Researcher: The target is adenylyl-sulfate kinase, with this sequence: MKQKKVFVVWLTGVSGAGKSTLANLLKQQLDARGLRTYLLDGDTLRNGLNQDLGFSDADRRENIRRTAEVARLMMDAGFIVIAALISPFRDARSRARARFAPGTFIEVFVDVALEVAEARDPKGLYVLARQGAIPQFTGIGSAYENPLSPEVHVRTAETSPSECIATIMQKLPLDTDVGAP

The starting minibinder is: MKKPSEMSPEELFRYAREYFAGDESKIWFFEDLHEAVAAMPNASEEEKRELLRRLLELLKSLQ

Here is the predicted structure of the unmutated complex.
Amino acid sequence: MKQKKVFVVWLTGVSGAGKSTLANLLKQQLDARGLRTYLLDGDTLRNGLNQDLGFSDADRRENIRRTAEVARLMMDAGFIVIAALISPFRDARSRARARFAPGTFIEVFVDVALEVAEARDPKGLYVLARQGAIPQFTGIGSAYENPLSPEVHVRTAETSPSECIATIMQKLPLDTDVGAP
Amino acid sequence: MKKPSEMSPEELFRYAREYFAGDESKIWFFEDLHEAVAAMPNASEEEKRELLRRLLELLKSLQ
């Protein structure tokens, strides 16, 4: 008679690493299992809730802080939360993690070499950054700090999206108990 | 009229819709949480109210 377990899956990585692709596939897989999921996508948030935030280090830290606060509230309401945002700073990711009980923050490092991400450049943002139009673009004019101990590490240049999802799914604390008497 | 601390979950939802009128992203978060709260069969009315109050205060602090 256990409650369904809720947690946050926090996908971090540079632009072009495949975070949104994996986040949407993960949501699809969890939804298909009848689980209640809520997606917090960094690009969508910057077009709405976080539209006031720029790309300074302070604004990137605030972006992470807001996302963690909303994620915590949605988890308390019974959602499995999928958060997909660059989140480049180790200290900010650690502060986000600290808002969650042990074992409920599943950090997924969506890893790609910067050269591969730049060659993909699906939104044209690397070209704009190289031209100086985005002076603090992560990986070009600002650092990305690789996670040191992520729960999941996937390398999207070598591994298909479905294989990445299988790896992520293996690390999720999916205790699915029905509330039978 | 009533303070948020005195509102039922349904009253808080209506209050938030009026407070954030024209801000669809905040209203959508409230609609999602209100639906989730209604689906919590073992949560007390106080627990439900507190979740909606926490979301209201968070969203008010953003701008």
């Amino acid at each position: 008679m256990k409650q369904k377990k809720v947690f946050v899956v926090w996908l971090t990585g540079v632009s072009g690493a495949g975070k949104s692709t994996l986040a949407n596939l993960l949501k699809q897989q969890l939804d298909a299992r009848g689980l209640r999921t809520y997606l917090l996508d960094g690009d969508t948030l910057r077009n709405g809730l976080n539209q006031d935030l720029g790309f300074s280090d302070a604004d990137r830290r605030e972006n992470i802080r807001r996302t963690a606060e909303v994620a915590r509230l949605m988890m308390d309401a019974g959602f499995i939360v999928i958060a997909a945002l660059i989140s480049p700073f180790r200290d900010a990711r650690s502060r986000a993690r600290a808002r969650f009980a042990p074992g409920t923050f599943i950090e997924v490092f969506v890893d790609v070499a910067l050269e591969v991400a730049e060659a993909r450049d699906p939104k044209g943002l690397y070209v704009l950054a190289r031209q100086g139009a985005i002076p603090q673009f992560t990986g070009i004019g600002s650092a990305y700090e690789n996670p040191l101990s992520p729960e999941v590490h996937v390398r999207t240049a070598e591994t298909s999206p479905s294989e990445c999802i299988a790896t992520i799914m293996q690390k999720l604390p999916l205790d699915t108990d029905v509330g039978a008497p | 009229m009533k303070k948020p601390s005195e509102m039922s979950p349904e009253e808080l939802f209506r209050y938030a819709r009026e407070y954030f009128a024209g801000d669809e992203s905040k209203i959508w978060f409230f609609e999602d949480l209100h639906e989730a709260v209604a689906a919590m069969p073992n949560a007390s009315e106080e627990e439900k109210r507190e979740l909606l109050r926490r979301l209201l205060e968070l969203l008010k602090s953003l701008q």

All structures and outcomes here come from comparing computed predictions, not from measurements.

The first trial is K26M+F29W+R54L. Binder Lys26 grazes target Leu49, Phe29 packs against target Tyr38, Leu40, Leu45, Leu49 and Val70, and Arg54 forms a salt bridge with target Asp76. Does this improve binding, or is it a liability?

Modeller: It's predicted to be a major liability, with no reliable pose. Leucine cannot make the salt bridge, and tryptophan may crowd the hydrophobic patch, but their effects can't be separated.

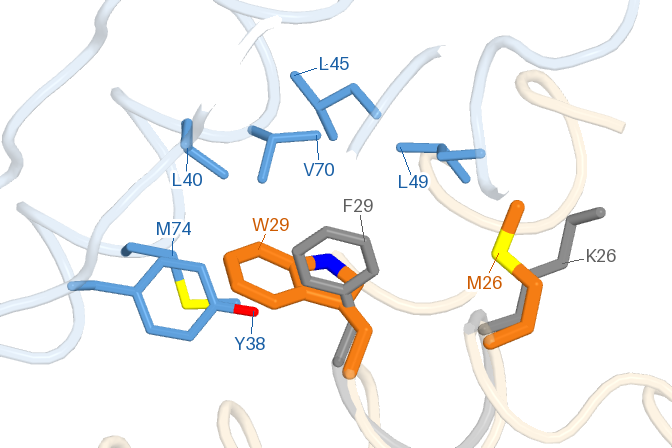
F29W and K26M overlaid on the earlier pose near target Tyr38, Leu49 and Val70, with old side chains gray, new ones orange and target residues blue. Each close-up shows one of several predicted models, with close polar atoms joined by dashes; the text goes by what most predictions agree on, which may be fewer bonds.

Researcher: Identify the impact of K26M+M40Q+N42D+L51I on the starting design. Besides Lys26, binder Met40 brushes target Asp76 and Ala77, Asn42 has no steady contact, and Leu51 rests on target Asp76.

Modeller: Predicted binding strength increases, making this the current lead. The pose shifts. Gln40 hydrogen-bonds to target Arg36 and the Ala77 backbone and packs against Phe79, while Asp42 forms a salt bridge with that arginine. Ile51 meets target Ala77, and Met26 makes only glancing contact. The loop's new polar pairings plausibly help, though no edit is isolated.

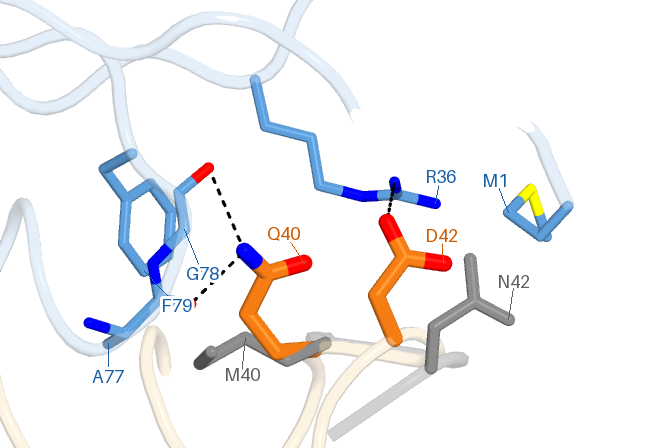
M40Q and N42D near target Arg36, Ala77 and Phe79, with the old binder laid onto the new pose.

Researcher: Q40M+D42N+R54K+L62M reverts those loop residues and replaces binder Arg54, paired with target Asp76, and Leu62, against target Leu49 and Arg66. Is it a weaker or stronger partner?

Modeller: Much weaker, the prediction suggests, and it finds no dependable pose. The loop loses the groups that bonded to target Arg36. Lysine keeps the positive charge but may not match arginine's reach; either change could matter.

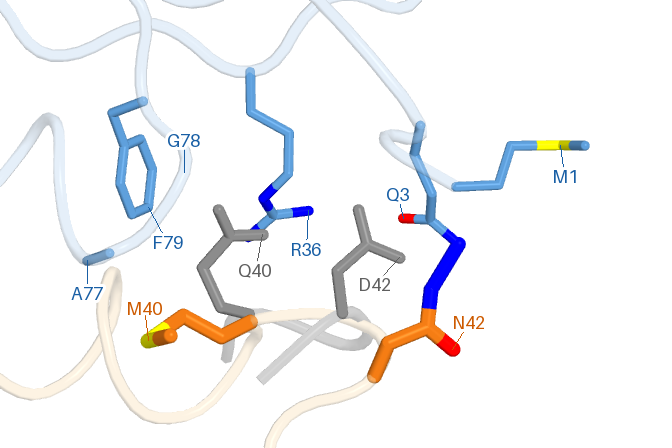
Q40M and D42N beside target Arg36, Ala77 and Phe79.

Researcher: Binder Arg54 lies against target Leu73 as well as pairing with Asp76. Could R54F alone weaken the interaction?

Modeller: Yes, it is predicted to weaken it greatly, leaving no trustworthy pose. Phenylalanine offers hydrophobic surface but no partner for the aspartate. Since the lysine variant also fared badly, arginine's shape may matter alongside its charge.

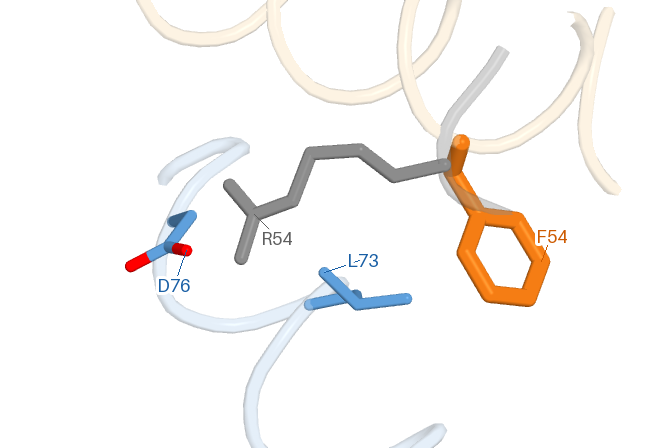
R54F overlaid on the earlier pose beside target Leu73 and Asp76.

Researcher: Binder Asp32 hydrogen-bonds to target Tyr38. Tell me whether D32S affects binding.

Modeller: It seems to: predicted binding improves, and this becomes the current lead. Ser32 only skims the tyrosine, while binder Leu33 gains packing against target Val70. A small, uncharged residue may let this helix settle better onto the hydrophobic surface.

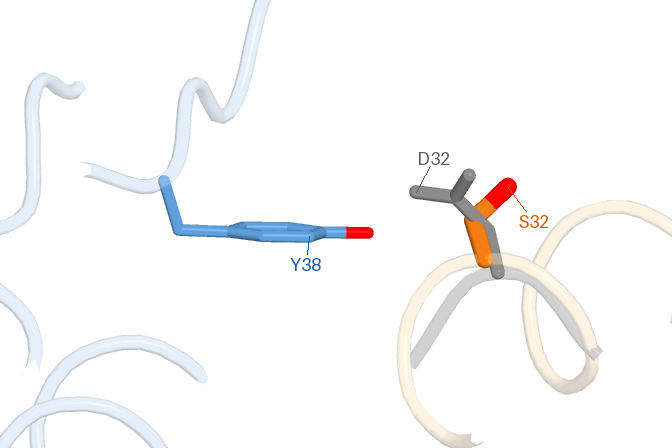
D32S beside target Tyr38.

Researcher: Does S32I, replacing that light contact with target Tyr38, improve binding, or is it a liability?

Modeller: It's a large predicted liability. Ile32 packs against the tyrosine, but binder Leu33 loses target Val70, and binder Asp23 loses its hydrogen bond to target Gln51. The branched side chain may nudge the helix out of position.

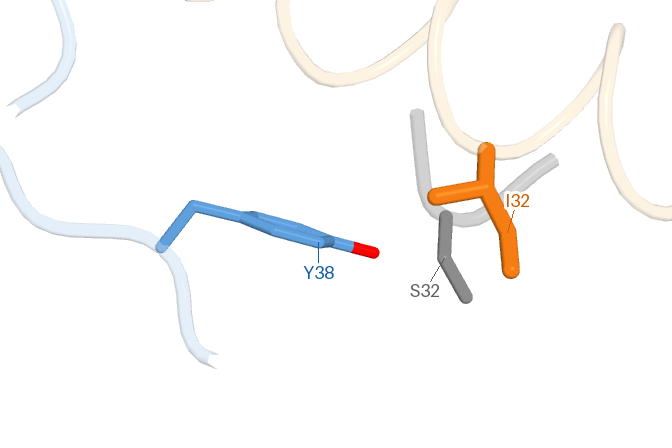
S32I beside target Tyr38.

Researcher: Identify the impact of F29L+L33M+D42K. In the current lead, Phe29 contacts target Leu45 and Leu49, Leu33 contacts target Tyr38, Val70 and Met74, and Asp42 pairs with target Arg36.

Modeller: Computed binding strength drops sharply, and the pose shifts. Leu29 moves to target Val70, Met33 lies against target Leu73 and Met74, and Lys42 has no stable partner. Reversing the charge near the arginine and reshaping the hydrophobic contacts could both contribute.

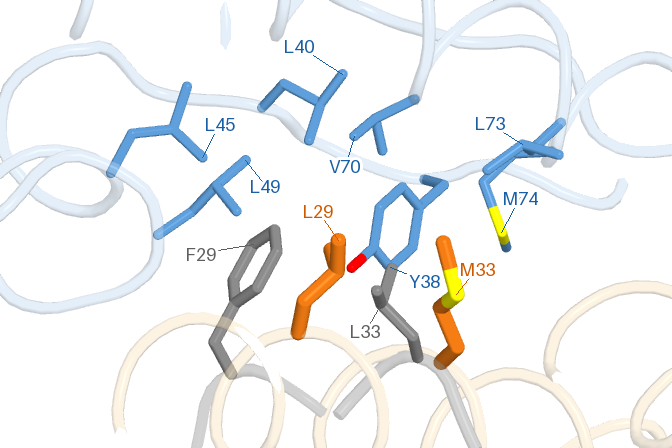
L33M and F29L near target Tyr38, Leu49, Val70 and Met74.

Researcher: Binder Leu58, on the third helix, touches target Glu69 and Val70. Is the L58F variant a weaker or stronger partner?

Modeller: Stronger, by prediction, so it becomes the current lead. Phe58 keeps those contacts and reaches target Arg66, while binder Phe29 regains target Val70. The ring probably covers more of the valine and the neighbouring side chains' nonpolar stems.

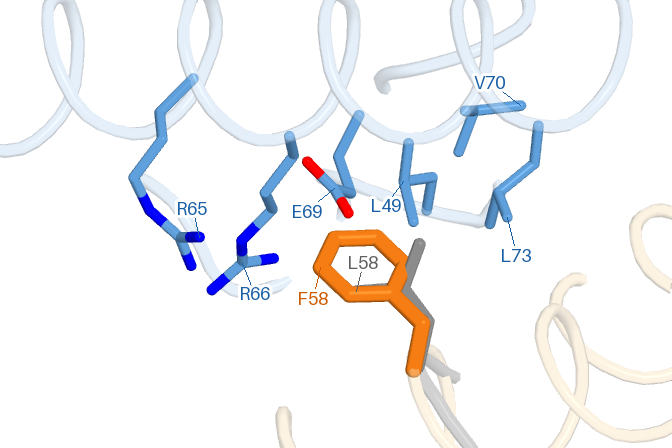
L58F beside target Arg66, Glu69 and Val70.

Researcher: Could L33M+V37M+D42P+E47L weaken the interaction? Binder Leu33 touches target Tyr38, Val70 and Met74, and Val37 also meets that methionine. Asp42 now only grazes target Arg36, and Glu47 has no steady contact.

Modeller: Yes, the prediction is weaker. Met33 loses target Tyr38, Met37 moves to target Ala77 and Phe79, and Pro42 and Leu47 make only faint contact. Binder Gln40 loses its side-chain hydrogen bonds to target Arg36 and Ala77, which may explain the decline.

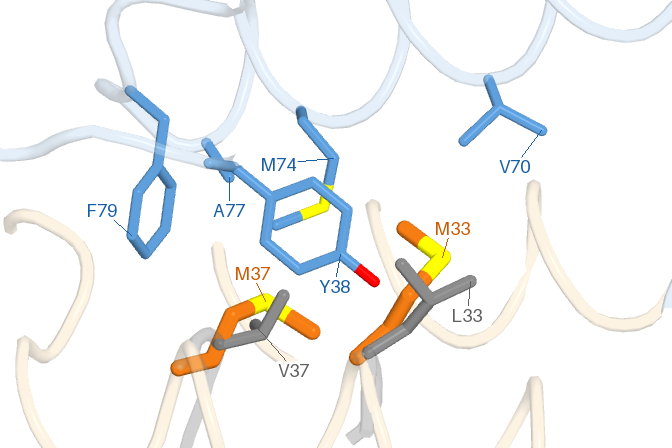
L33M and V37M near target Tyr38, Met74 and Phe79.

Researcher: Tell me whether S25Q+F29V+Q40G affects binding. Binder Ser25 hydrogen-bonds to the backbone of target Asn47, Phe29 contacts target Leu45, Leu49 and Val70, and Gln40 bonds to target Arg36, Ala77 and Gly78.

Modeller: It seems to: predicted binding weakens greatly, with no credible pose. Valine is probably too short to replace the ring, and glycine cannot supply glutamine's side-chain bonds, though the edits share the blame.

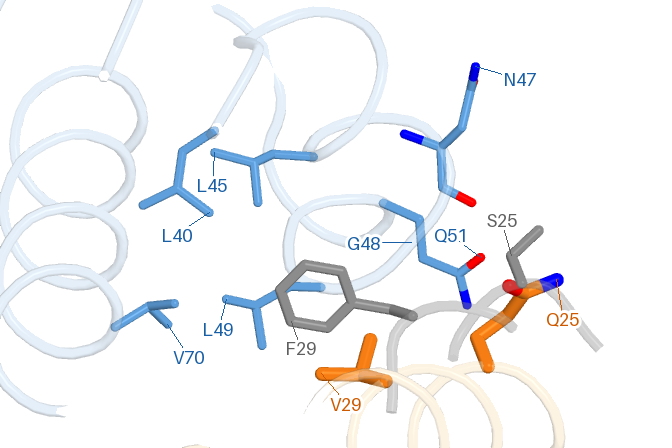
F29V and S25Q near target Asn47, Leu49 and Val70.

Researcher: Does P4L+D23N+S25G improve binding, or is it a liability? Binder Pro4 has no steady contact, Asp23 hydrogen-bonds to target Gln51, and Ser25 to the backbone of target Asn47.

Modeller: It improves predicted binding and becomes the current lead. Leu4 stays clear of the target, and Asn23 and Gly25 touch it only lightly. However, binder Phe29 gains target Leu40, and binder Ser32 hydrogen-bonds to target Tyr38. Perhaps the edits together let the helix seat better.

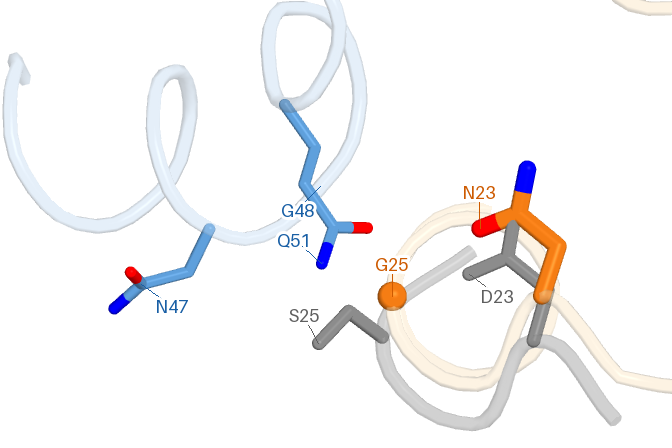
S25G and D23N near target Asn47, Gly48 and Gln51.

Researcher: Identify the impact of F13L+F30Y+E35K. None of these binder residues steadily contacts the target.

Modeller: Predicted binding strength increases, giving a new current lead. The replacements make no steady contact either, and binder Ser32 loses its hydrogen bond, so the contacts don't explain the gain.

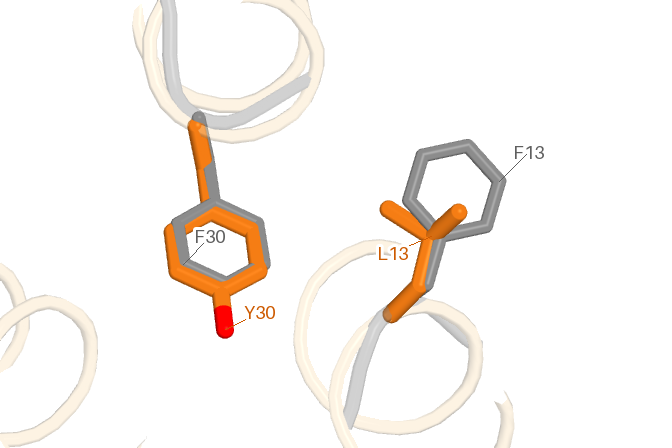
F13L and F30Y, with no target residue close enough to draw.

Researcher: Is A36F+V37Y+L55F a weaker or stronger partner? Binder Ala36 sits against target Tyr38 and Phe79, Val37 against target Met74, and Leu55 against target Leu73.

Modeller: Far weaker, in the prediction. Each ring reaches further target residues, and all touch Met74. But binder Leu33 loses target Tyr38 and Val70, and binder Phe29 loses target Leu40. The combined bulk probably displaces existing packing.

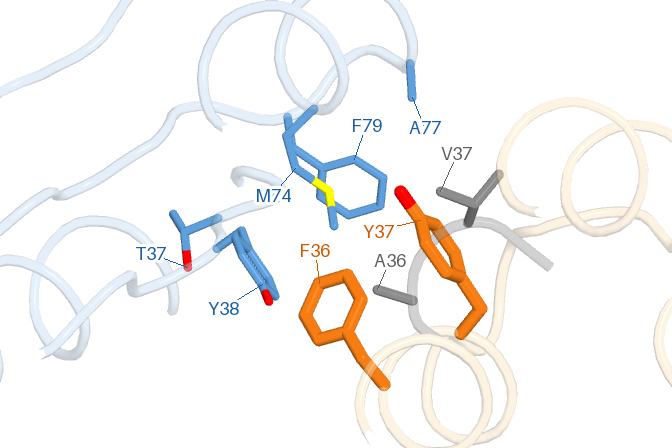
A36F and V37Y near target Tyr38, Met74 and Phe79.

Researcher: Could I51F+F58Y+L62F weaken the interaction? Binder Ile51 touches target Asp76 and Ala77, Phe58 touches target Arg66, Glu69 and Val70, and Leu62 also meets that arginine.

Modeller: Yes, a large weakening is predicted. Phe51 keeps the same partners, Tyr58 trades target Arg66 for Leu73, and Phe62 adds target Leu49. Binder Leu33 loses target Val70. Crowding is possible, but the contacts single out no cause.

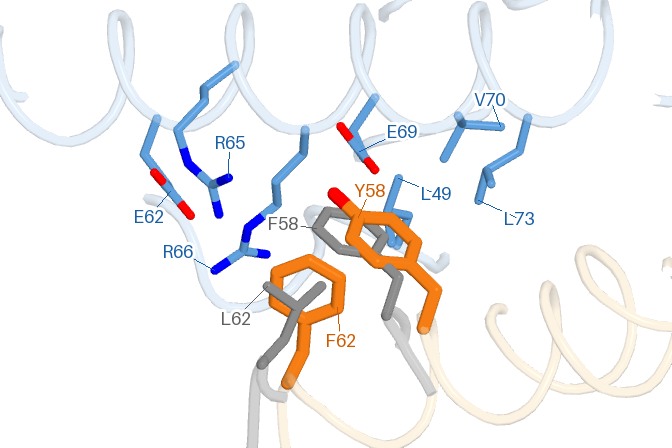
F58Y and L62F near target Leu49, Arg66, Val70 and Leu73.

Researcher: Tell me whether L55W+F58M+L62I affects binding. Binder Leu55 rests on target Leu73, while Phe58 and Leu62 have the contacts just described.

Modeller: It seems to: predicted binding weakens severely, and no convincing pose emerges. Tryptophan may be too bulky here, and methionine gives up the ring that helped earlier, but neither is tested alone.

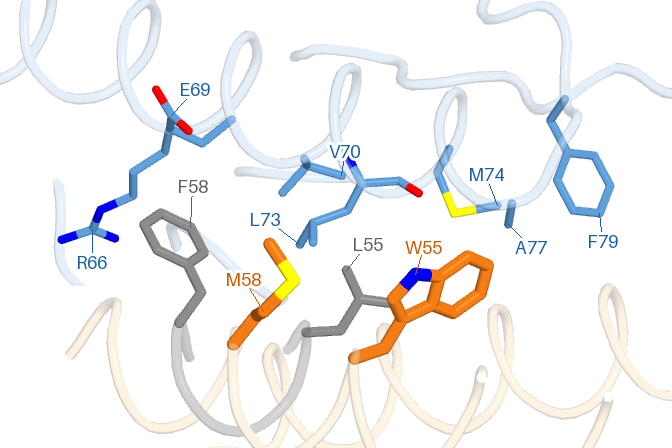
L55W and F58M near target Arg66, Val70 and Leu73.

Researcher: Which design is best overall?

Modeller: The current lead, which carries K26M+M40Q+N42D+L51I, D32S, L58F, P4L+D23N+S25G and F13L+F30Y+E35K. It is predicted to bind far better than the start, with a confidently modelled interface.

Its sequence is: MKKLSEMSPEELLRYAREYFAGNEGMIWFYESLHKAVAAQPDASEEEKREILRRLLEFLKSLQ

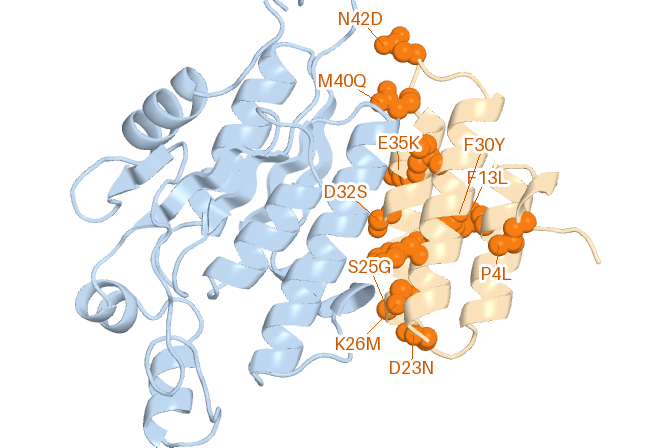
The whole final complex, target pale blue and binder pale orange, with side chains that differ from the start as orange spheres.

Researcher: What does this target want from a binder?

Modeller: The predictions favor closely fitted hydrophobic packing with polar partners at its edges. Binder Phe29 and Leu33, flanked by Trp28 and the compact Ala36 and Val37, cover the patch around target Tyr38, Leu40, Leu49, Val70, Met74 and Phe79. On the third helix, Ile51, Leu55, Phe58 and Leu62 follow the target helix from Ala77 to Arg66.

At the edges, binder Arg54 pairs with target Asp76, binder Gln40 and Asp42 engage target Arg36, and binder Asn23 hydrogen-bonds to target Gln51.

Single edits give the clearest support for arginine at binder position 54, phenylalanine at 58 and a small, uncharged residue at 32. Combined edits suggest, less firmly, avoiding replacement of Phe29, loss of the loop's polar groups, and added aromatic bulk at binder positions 36, 37, 51, 55 and 62.